Engineer: The target is a bacterial corrinoid adenosyltransferase: MALFTRKGDDGSTKLFDSGPGKRASKASPIFECLGMLDELNTLVGWCKAECGDDFAVHGRKMKIILHDVQDHLFTLQAEVAGAPKSIPLSSTEALGLFINRIEAEMPPIKTFLVPGGTELSARLDIARAVARRAERRLVTLHESGERAVSDSSRAYANRLSSLLYALTRLVNHRAGVPETPPHYSE

The starting design is an 87-residue minibinder: MSLEEMKREAKEIAARLVAEGRRRGVDPDLLARLGRTLDEFLAKGSQRNLDAWADAYIEFVDAMSDKGYDDAEEVRLLKLAEAILAQ

In silico complex, binder last:
Amino acid sequence: MALFTRKGDDGSTKLFDSGPGKRASKASPIFECLGMLDELNTLVGWCKAECGDDFAVHGRKMKIILHDVQDHLFTLQAEVAGAPKSIPLSSTEALGLFINRIEAEMPPIKTFLVPGGTELSARLDIARAVARRAERRLVTLHESGERAVSDSSRAYANRLSSLLYALTRLVNHRAGVPETPPHYSE
Amino acid sequence: MSLEEMKREAKEIAARLVAEGRRRGVDPDLLARLGRTLDEFLAKGSQRNLDAWADAYIEFVDAMSDKGYDDAEEVRLLKLAEAILAQ
Repeated sequence: MALFTRKGDDGSTKLFDSGPGKRASKASPIFECLGMLDELNTLVGWCKAECGDDFAVHGRKMKIILHDVQDHLFTLQAEVAGAPKSIPLSSTEALGLFINRIEAEMPPIKTFLVPGGTELSARLDIARAVARRAERRLVTLHESGERAVSDSSRAYANRLSSLLYALTRLVNHRAGVPETPPHYSE
Repeated sequence: MSLEEMKREAKEIAARLVAEGRRRGVDPDLLARLGRTLDEFLAKGSQRNLDAWADAYIEFVDAMSDKGYDDAEEVRLLKLAEAILAQ
């Protein structure tokens, strides 16, 4: 596609399942959801670029883990756009199991924690916050009836913020950064 | 379903998954580790043995997905392992 065209100046665009000559509003819940998923995918890519090549989590390189997340985000984007794709249930279930394996490496959380620590953990925590917003858009879209999103894909989106949080904590933990509760005024 | 029935089904599913992984070119060492850790978990249903199997299982699911495989048997195996631990 050219860098600039006037196609879409009227706030419309084409979807995978649009009929010939049909277009949908860019303000629709589908395009709100696609926009959030695109933003999340680029933030995950930013985290991936920050990872050291040798950072591994239970034998899997962090760069590979984050790349696999990006592949699943592309699947979600295709599904939202109307392609006959969904995240396999086995991938969603394995994600849940993986989150538990990461969390077992660290002490239980007993209180709210102040974000930040390292450059990578701060970026992962931003991606976590965006993942939570993307999930809300995905659920809103599904409930609107405009686009059905599979149970497994919705579950994946829900668990993705938990993965990003677990990775944030793991990065801080291995860097020796103490987890800091908030200080409330007295 | 009895504990022995769950163990039997888990072994049968795992054997089919390992065979499919071999056909698709999954790393033979990963397939061997998946089978061995499952056998150890089924012999002694400790959390330590489940954790060793879980690490192999996660890696296996990723490898199979890269080879274009996604099947309900992967999920069924995980649910059987969870049910066996709860006994």

Where do they meet?

Analyst: The binder's third and fourth helices cover a mostly helical site, including the target's Ser90, Glu93, Ala94, Leu97 and Phe98, with Arg60 and Arg101 supplying positive charges. All structures and binding changes here come from a model's prediction of each variant's interface, not from measurement.

Engineer: What does the replacement I58Y do in the first trial?

Analyst: Predicted binding is far weaker. Ile58, on the binder's third helix, rests against the target's Arg60, Leu97 and Phe98. With tyrosine, the binder cannot be placed reliably, perhaps because the ring is too large for that space.

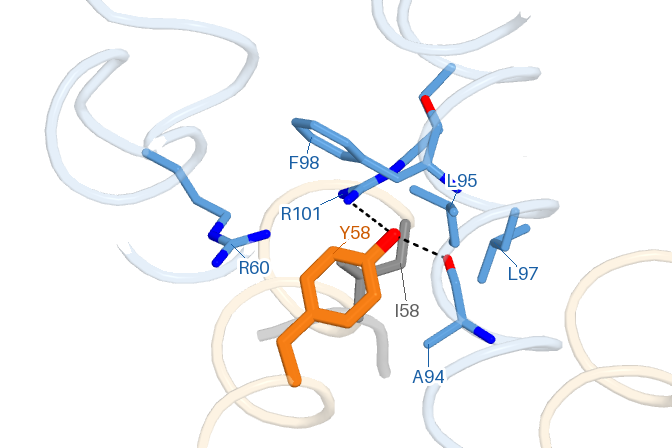
I58Y, with the old side chain gray, the new one orange, and target residues including Arg60, Leu97 and Phe98 blue. Dashes in these pictures mark polar contacts in a single prediction; only those that persist from model to model count as bonds in the text.

Engineer: And L78F, on the fourth helix?

Analyst: The calculation strongly disfavors it. The binder's Leu78 lies against the target's Glu93, whereas the variant has no dependable pose. A rigid aromatic ring may fit poorly where leucine sits.

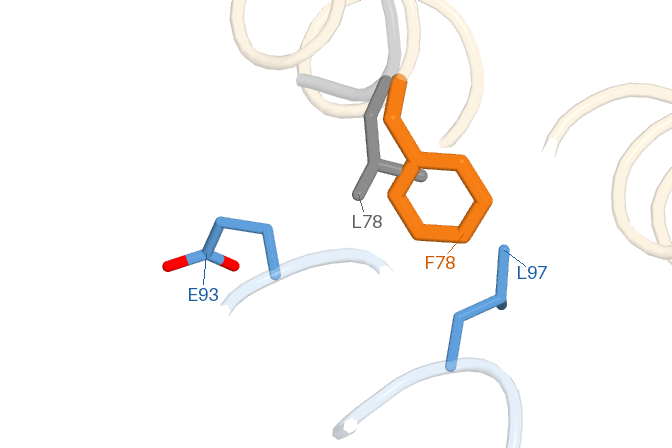
L78F laid onto the earlier design's pose, beside target Glu93 and Leu97.

Engineer: What about V75R, on the same helix?

Analyst: Predicted binding is about unchanged, so the start remains the current lead. Arginine keeps valine's contacts with the target's Leu89, Ser90 and Glu93 and adds a hydrogen bond to Ser90. However, binder Leu78 leaves target Glu93, and binder Asp66 approaches the similarly charged target Asp71. These effects may cancel.

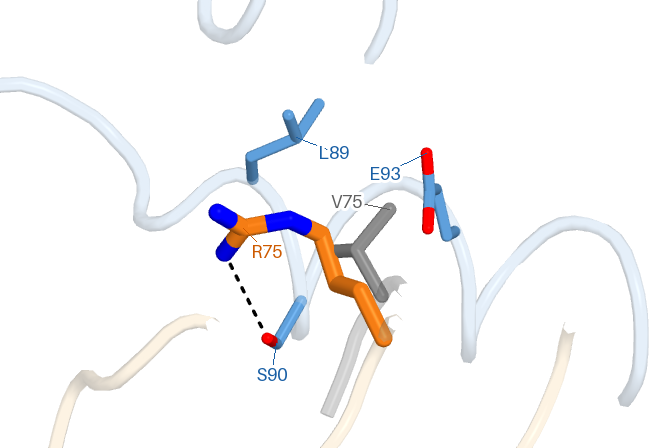
V75R with target Leu89, Ser90 and Glu93.

Engineer: How does D51T fare, on the third helix?

Analyst: It is heavily disfavored by the calculation. The binder's Asp51 lies against the target's Arg101 and forms a salt bridge with it. Neutral threonine cannot keep that charge pairing, which may be why the binder's placement becomes uncertain.

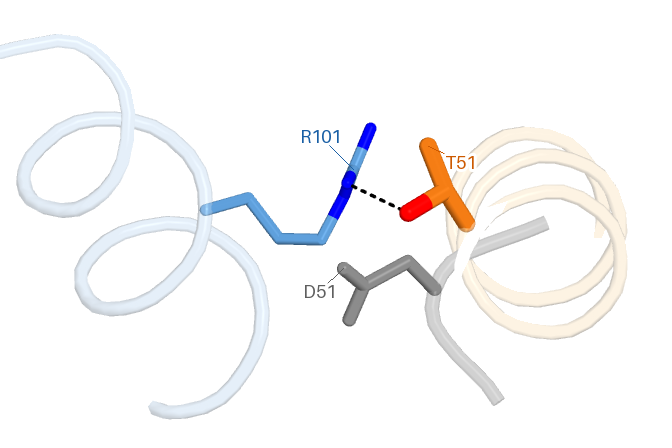
D51T beside target Arg101.

Engineer: Back at position 78, what happens with L78H?

Analyst: Binding is predicted to be much weaker. Leucine's contact with target Glu93 again gives way to an unreliable pose. With both histidine and phenylalanine faring badly, the position seems to prefer an aliphatic side chain to a ring.

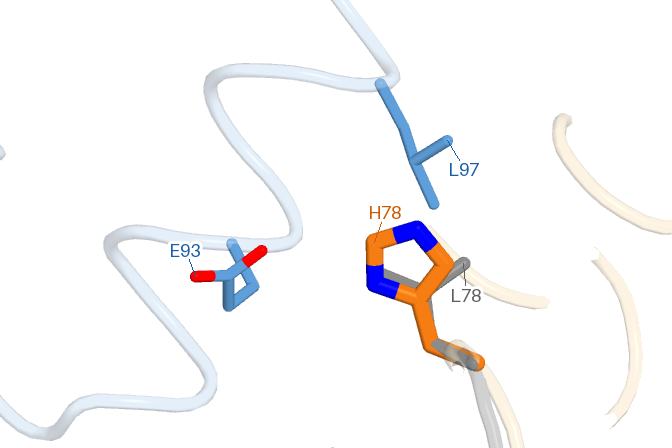
L78H with target Glu93 and Leu97.

Engineer: What does Y57M do?

Analyst: It greatly weakens predicted binding. Tyr57, on the binder's third helix, meets the target's Leu97, and the methionine variant finds no convincing arrangement. Methionine is hydrophobic too, so the broad, rigid shape of tyrosine may be what matters.

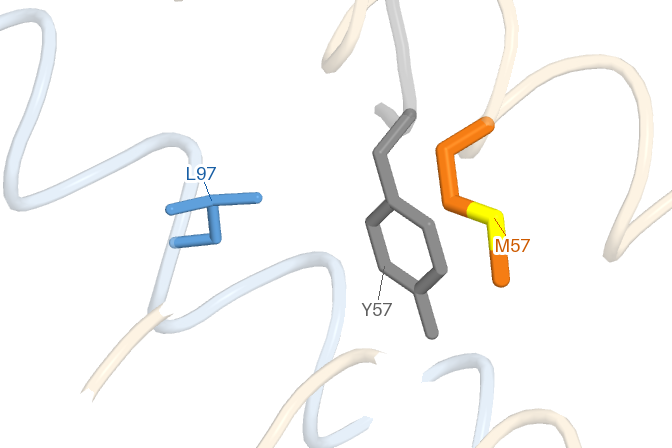
Y57M beside target Leu97.

Engineer: And I58A, next door?

Analyst: The calculation disfavors it by a wide margin, and the pose is uncertain. Alanine probably cannot fill isoleucine's place among the target's Arg60, Leu97 and Phe98. Together with the tyrosine trial, this suggests a need for a medium-sized hydrophobic side chain.

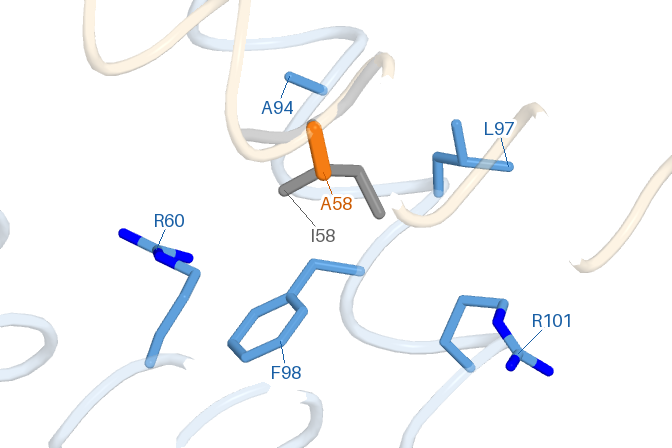
I58A laid onto the earlier design's pose, near target Arg60, Leu97 and Phe98.

Engineer: What comes of M6I, on the first helix?

Analyst: Predicted binding is weaker. The binder's Met6 has no consistent contact with the target, yet the variant cannot be positioned with confidence. The contacts don't explain this, though isoleucine might disturb the binder's own packing.

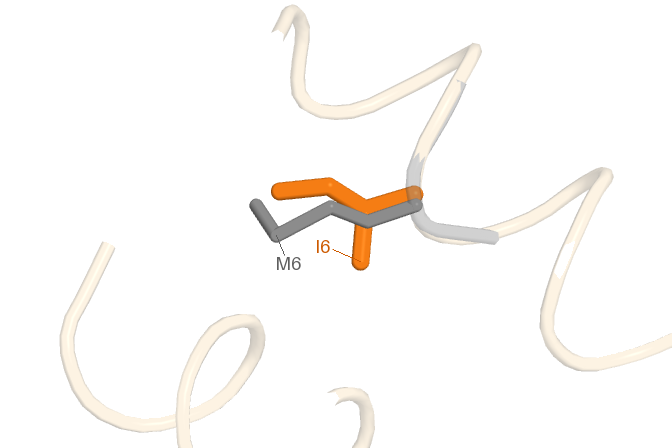
M6I, with no target residue near enough to draw.

Engineer: How about A54I?

Analyst: It is strongly disfavored by the calculation. Ala54, on the binder's third helix, sits against the target's Leu97, and isoleucine leaves the pose in doubt. There may be room for little more than a methyl group. The start is still the current lead.

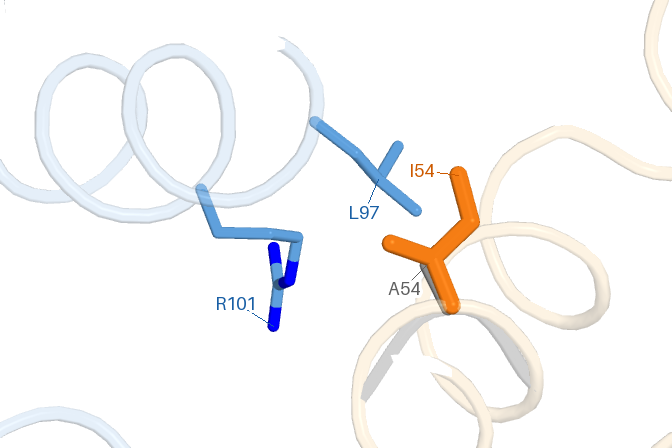
A54I laid onto the earlier design's pose, with target Leu97 and Arg101.

Engineer: What does D66R do, further along that helix?

Analyst: Predicted binding is far stronger, making this the current lead. The binder's Asp66 has no steady partner, but arginine forms a salt bridge with the target's Asp68. A long, positive side chain plausibly suits this acidic patch.

Elsewhere, binder Asp55 now touches target His58, and binder Glu59 and Asp62 settle against target Arg60. The binder's Val75 and Leu78 lose contact with target Glu93.

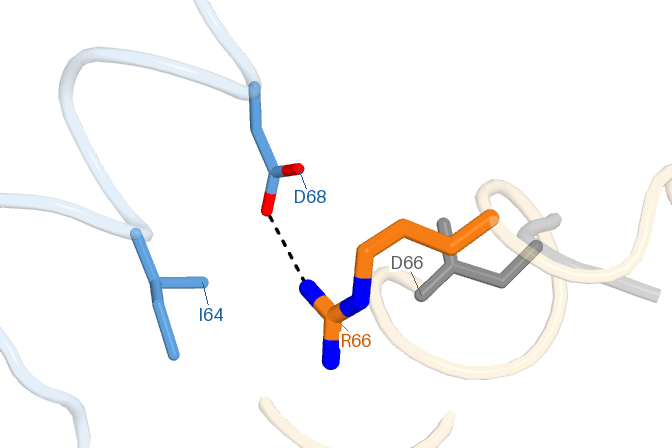
D66R with target Ile64 and Asp68.

Engineer: With Arg66 carried forward, what about D71S?

Analyst: The calculation favors it, and it joins the current lead. The binder's Asp71, in the loop before the fourth helix, makes no lasting target contact, and serine only grazes the target's Ser90. That contact explains little, but shedding a negative charge may help against a site with several acidic residues.

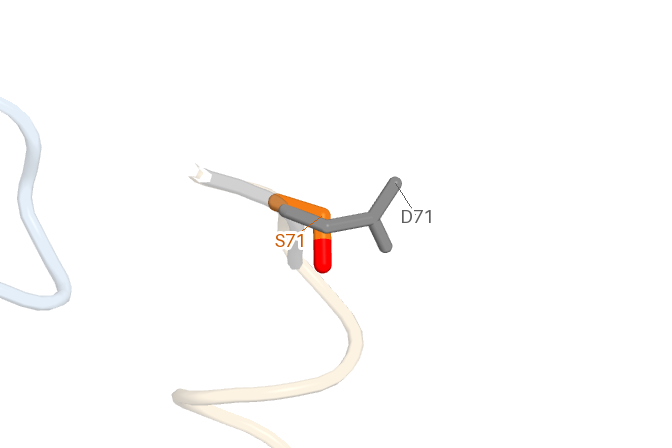
D71S, with no target residue close enough to show.

Engineer: And S65L on top of those two?

Analyst: Predicted binding is weaker, so serine stays. Ser65, on the binder's third helix, lightly brushes the target's His72 and Ser91. Leucine instead rests on target Pro88, and binder Leu78 regains target Glu93. The added packing doesn't account for the decline, though a small polar residue may suit these partly polar surroundings better.

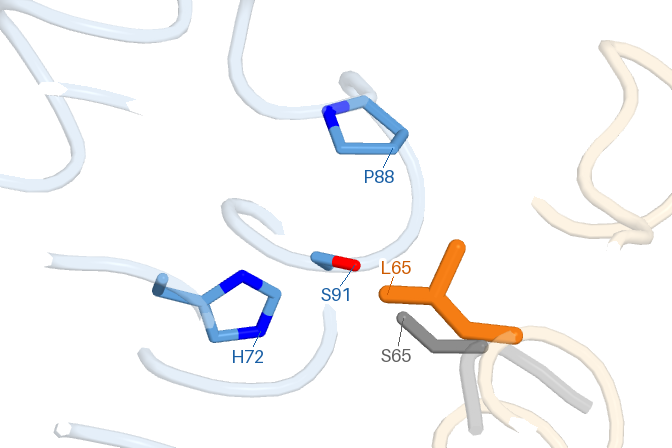
S65L with target His72, Pro88 and Ser91.

Engineer: What happens with E74H, on the fourth helix?

Analyst: The calculation is essentially indifferent, and the current lead keeps Glu74. Glutamate both touches and hydrogen-bonds to the target's Ser90. Histidine retains only the packing, while binder Asp70 gains a hydrogen bond to that serine, possibly compensating.

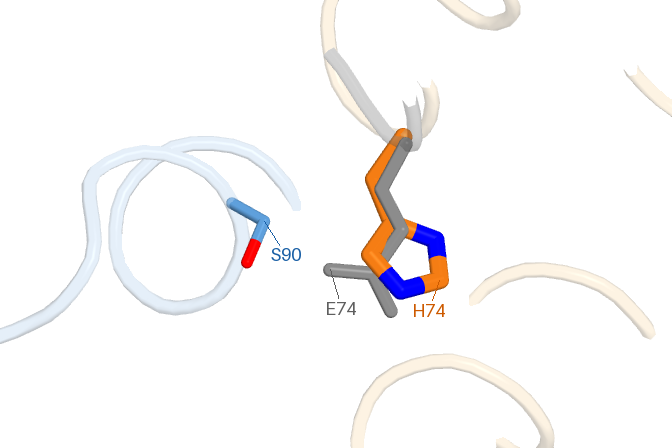
E74H beside target Ser90.

Engineer: How does D62A fare, on the third helix?

Analyst: Binding is predicted to be stronger, and the replacement enters the current lead. The binder's Asp62 lies against target Arg60 in a salt bridge, but also sits near the negative target Asp68. Alanine hardly reaches either, so relief from repulsion may outweigh the lost bridge. Binder Leu78 also recovers its contact with target Glu93, although binder Arg66 now lies near the positive target Arg60.

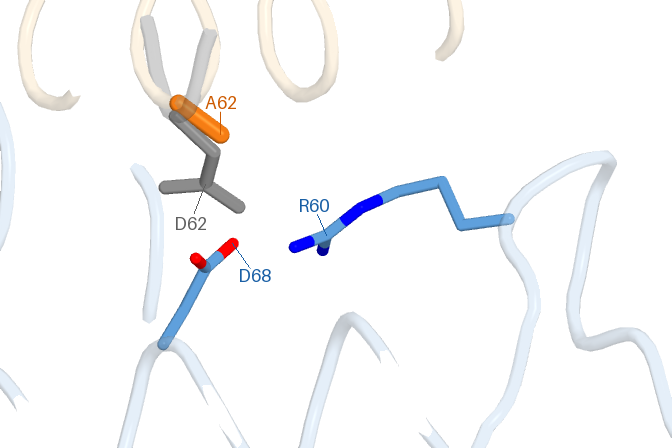
D62A with target Arg60 and Asp68.

Engineer: And A62H at that same position?

Analyst: It is disfavored by the calculation, so alanine stays. Where alanine makes only glancing contact, histidine presses against the target's Arg60 and hydrogen-bonds to it, and binder Arg66 is no longer close to that arginine. These apparent gains don't explain the result. Since alanine outranks both aspartate and histidine, small size may matter most here.

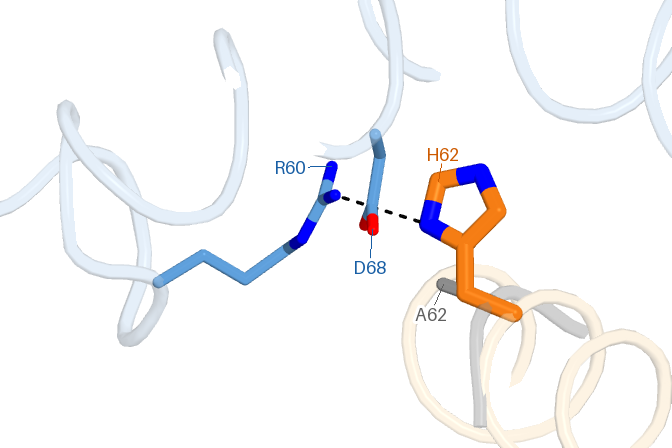
A62H with target Arg60 and Asp68.

Engineer: Which design is best overall?

Analyst: The one carrying D66R, D71S and D62A, which has a confidently modelled interface and far stronger predicted binding than the start: MSLEEMKREAKEIAARLVAEGRRRGVDPDLLARLGRTLDEFLAKGSQRNLDAWADAYIEFVAAMSRKGYDSAEEVRLLKLAEAILAQ

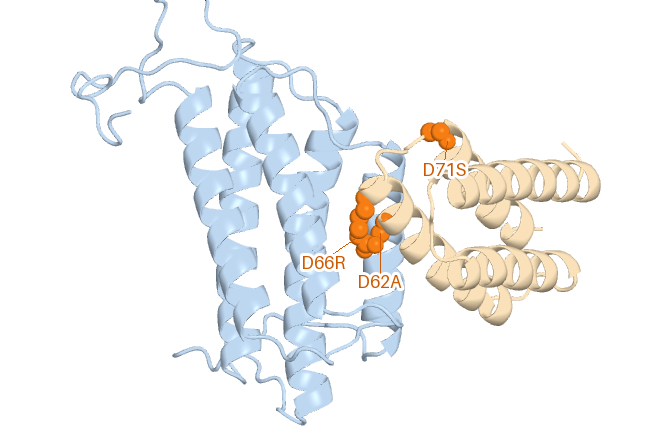
The final complex, with the target pale blue, the binder pale orange and side chains that differ from the start as orange spheres.

Engineer: What does this target want from a binder?

Analyst: The predictions favor a closely fitted hydrophobic center around the target's Leu97, built from the binder's small Ala54, aromatic Tyr57 and medium-sized Ile58. Complementary charges surround it: binder Asp51 and Asp55 pair with target Arg101, binder Arg66 with target Asp68, and binder Lys79 with target Glu93.

On the binder, they also favor leucine at 78, alanine at 62, and serine at 65 and 71, while position 74 tolerates histidine and 75 tolerates arginine. They disfavor rings at 78, extra bulk at 54, 62 or 65, a much larger or smaller residue at 58, and losing the charge at 51 or the ring at 57. Even away from the interface, they prefer methionine to isoleucine at 6.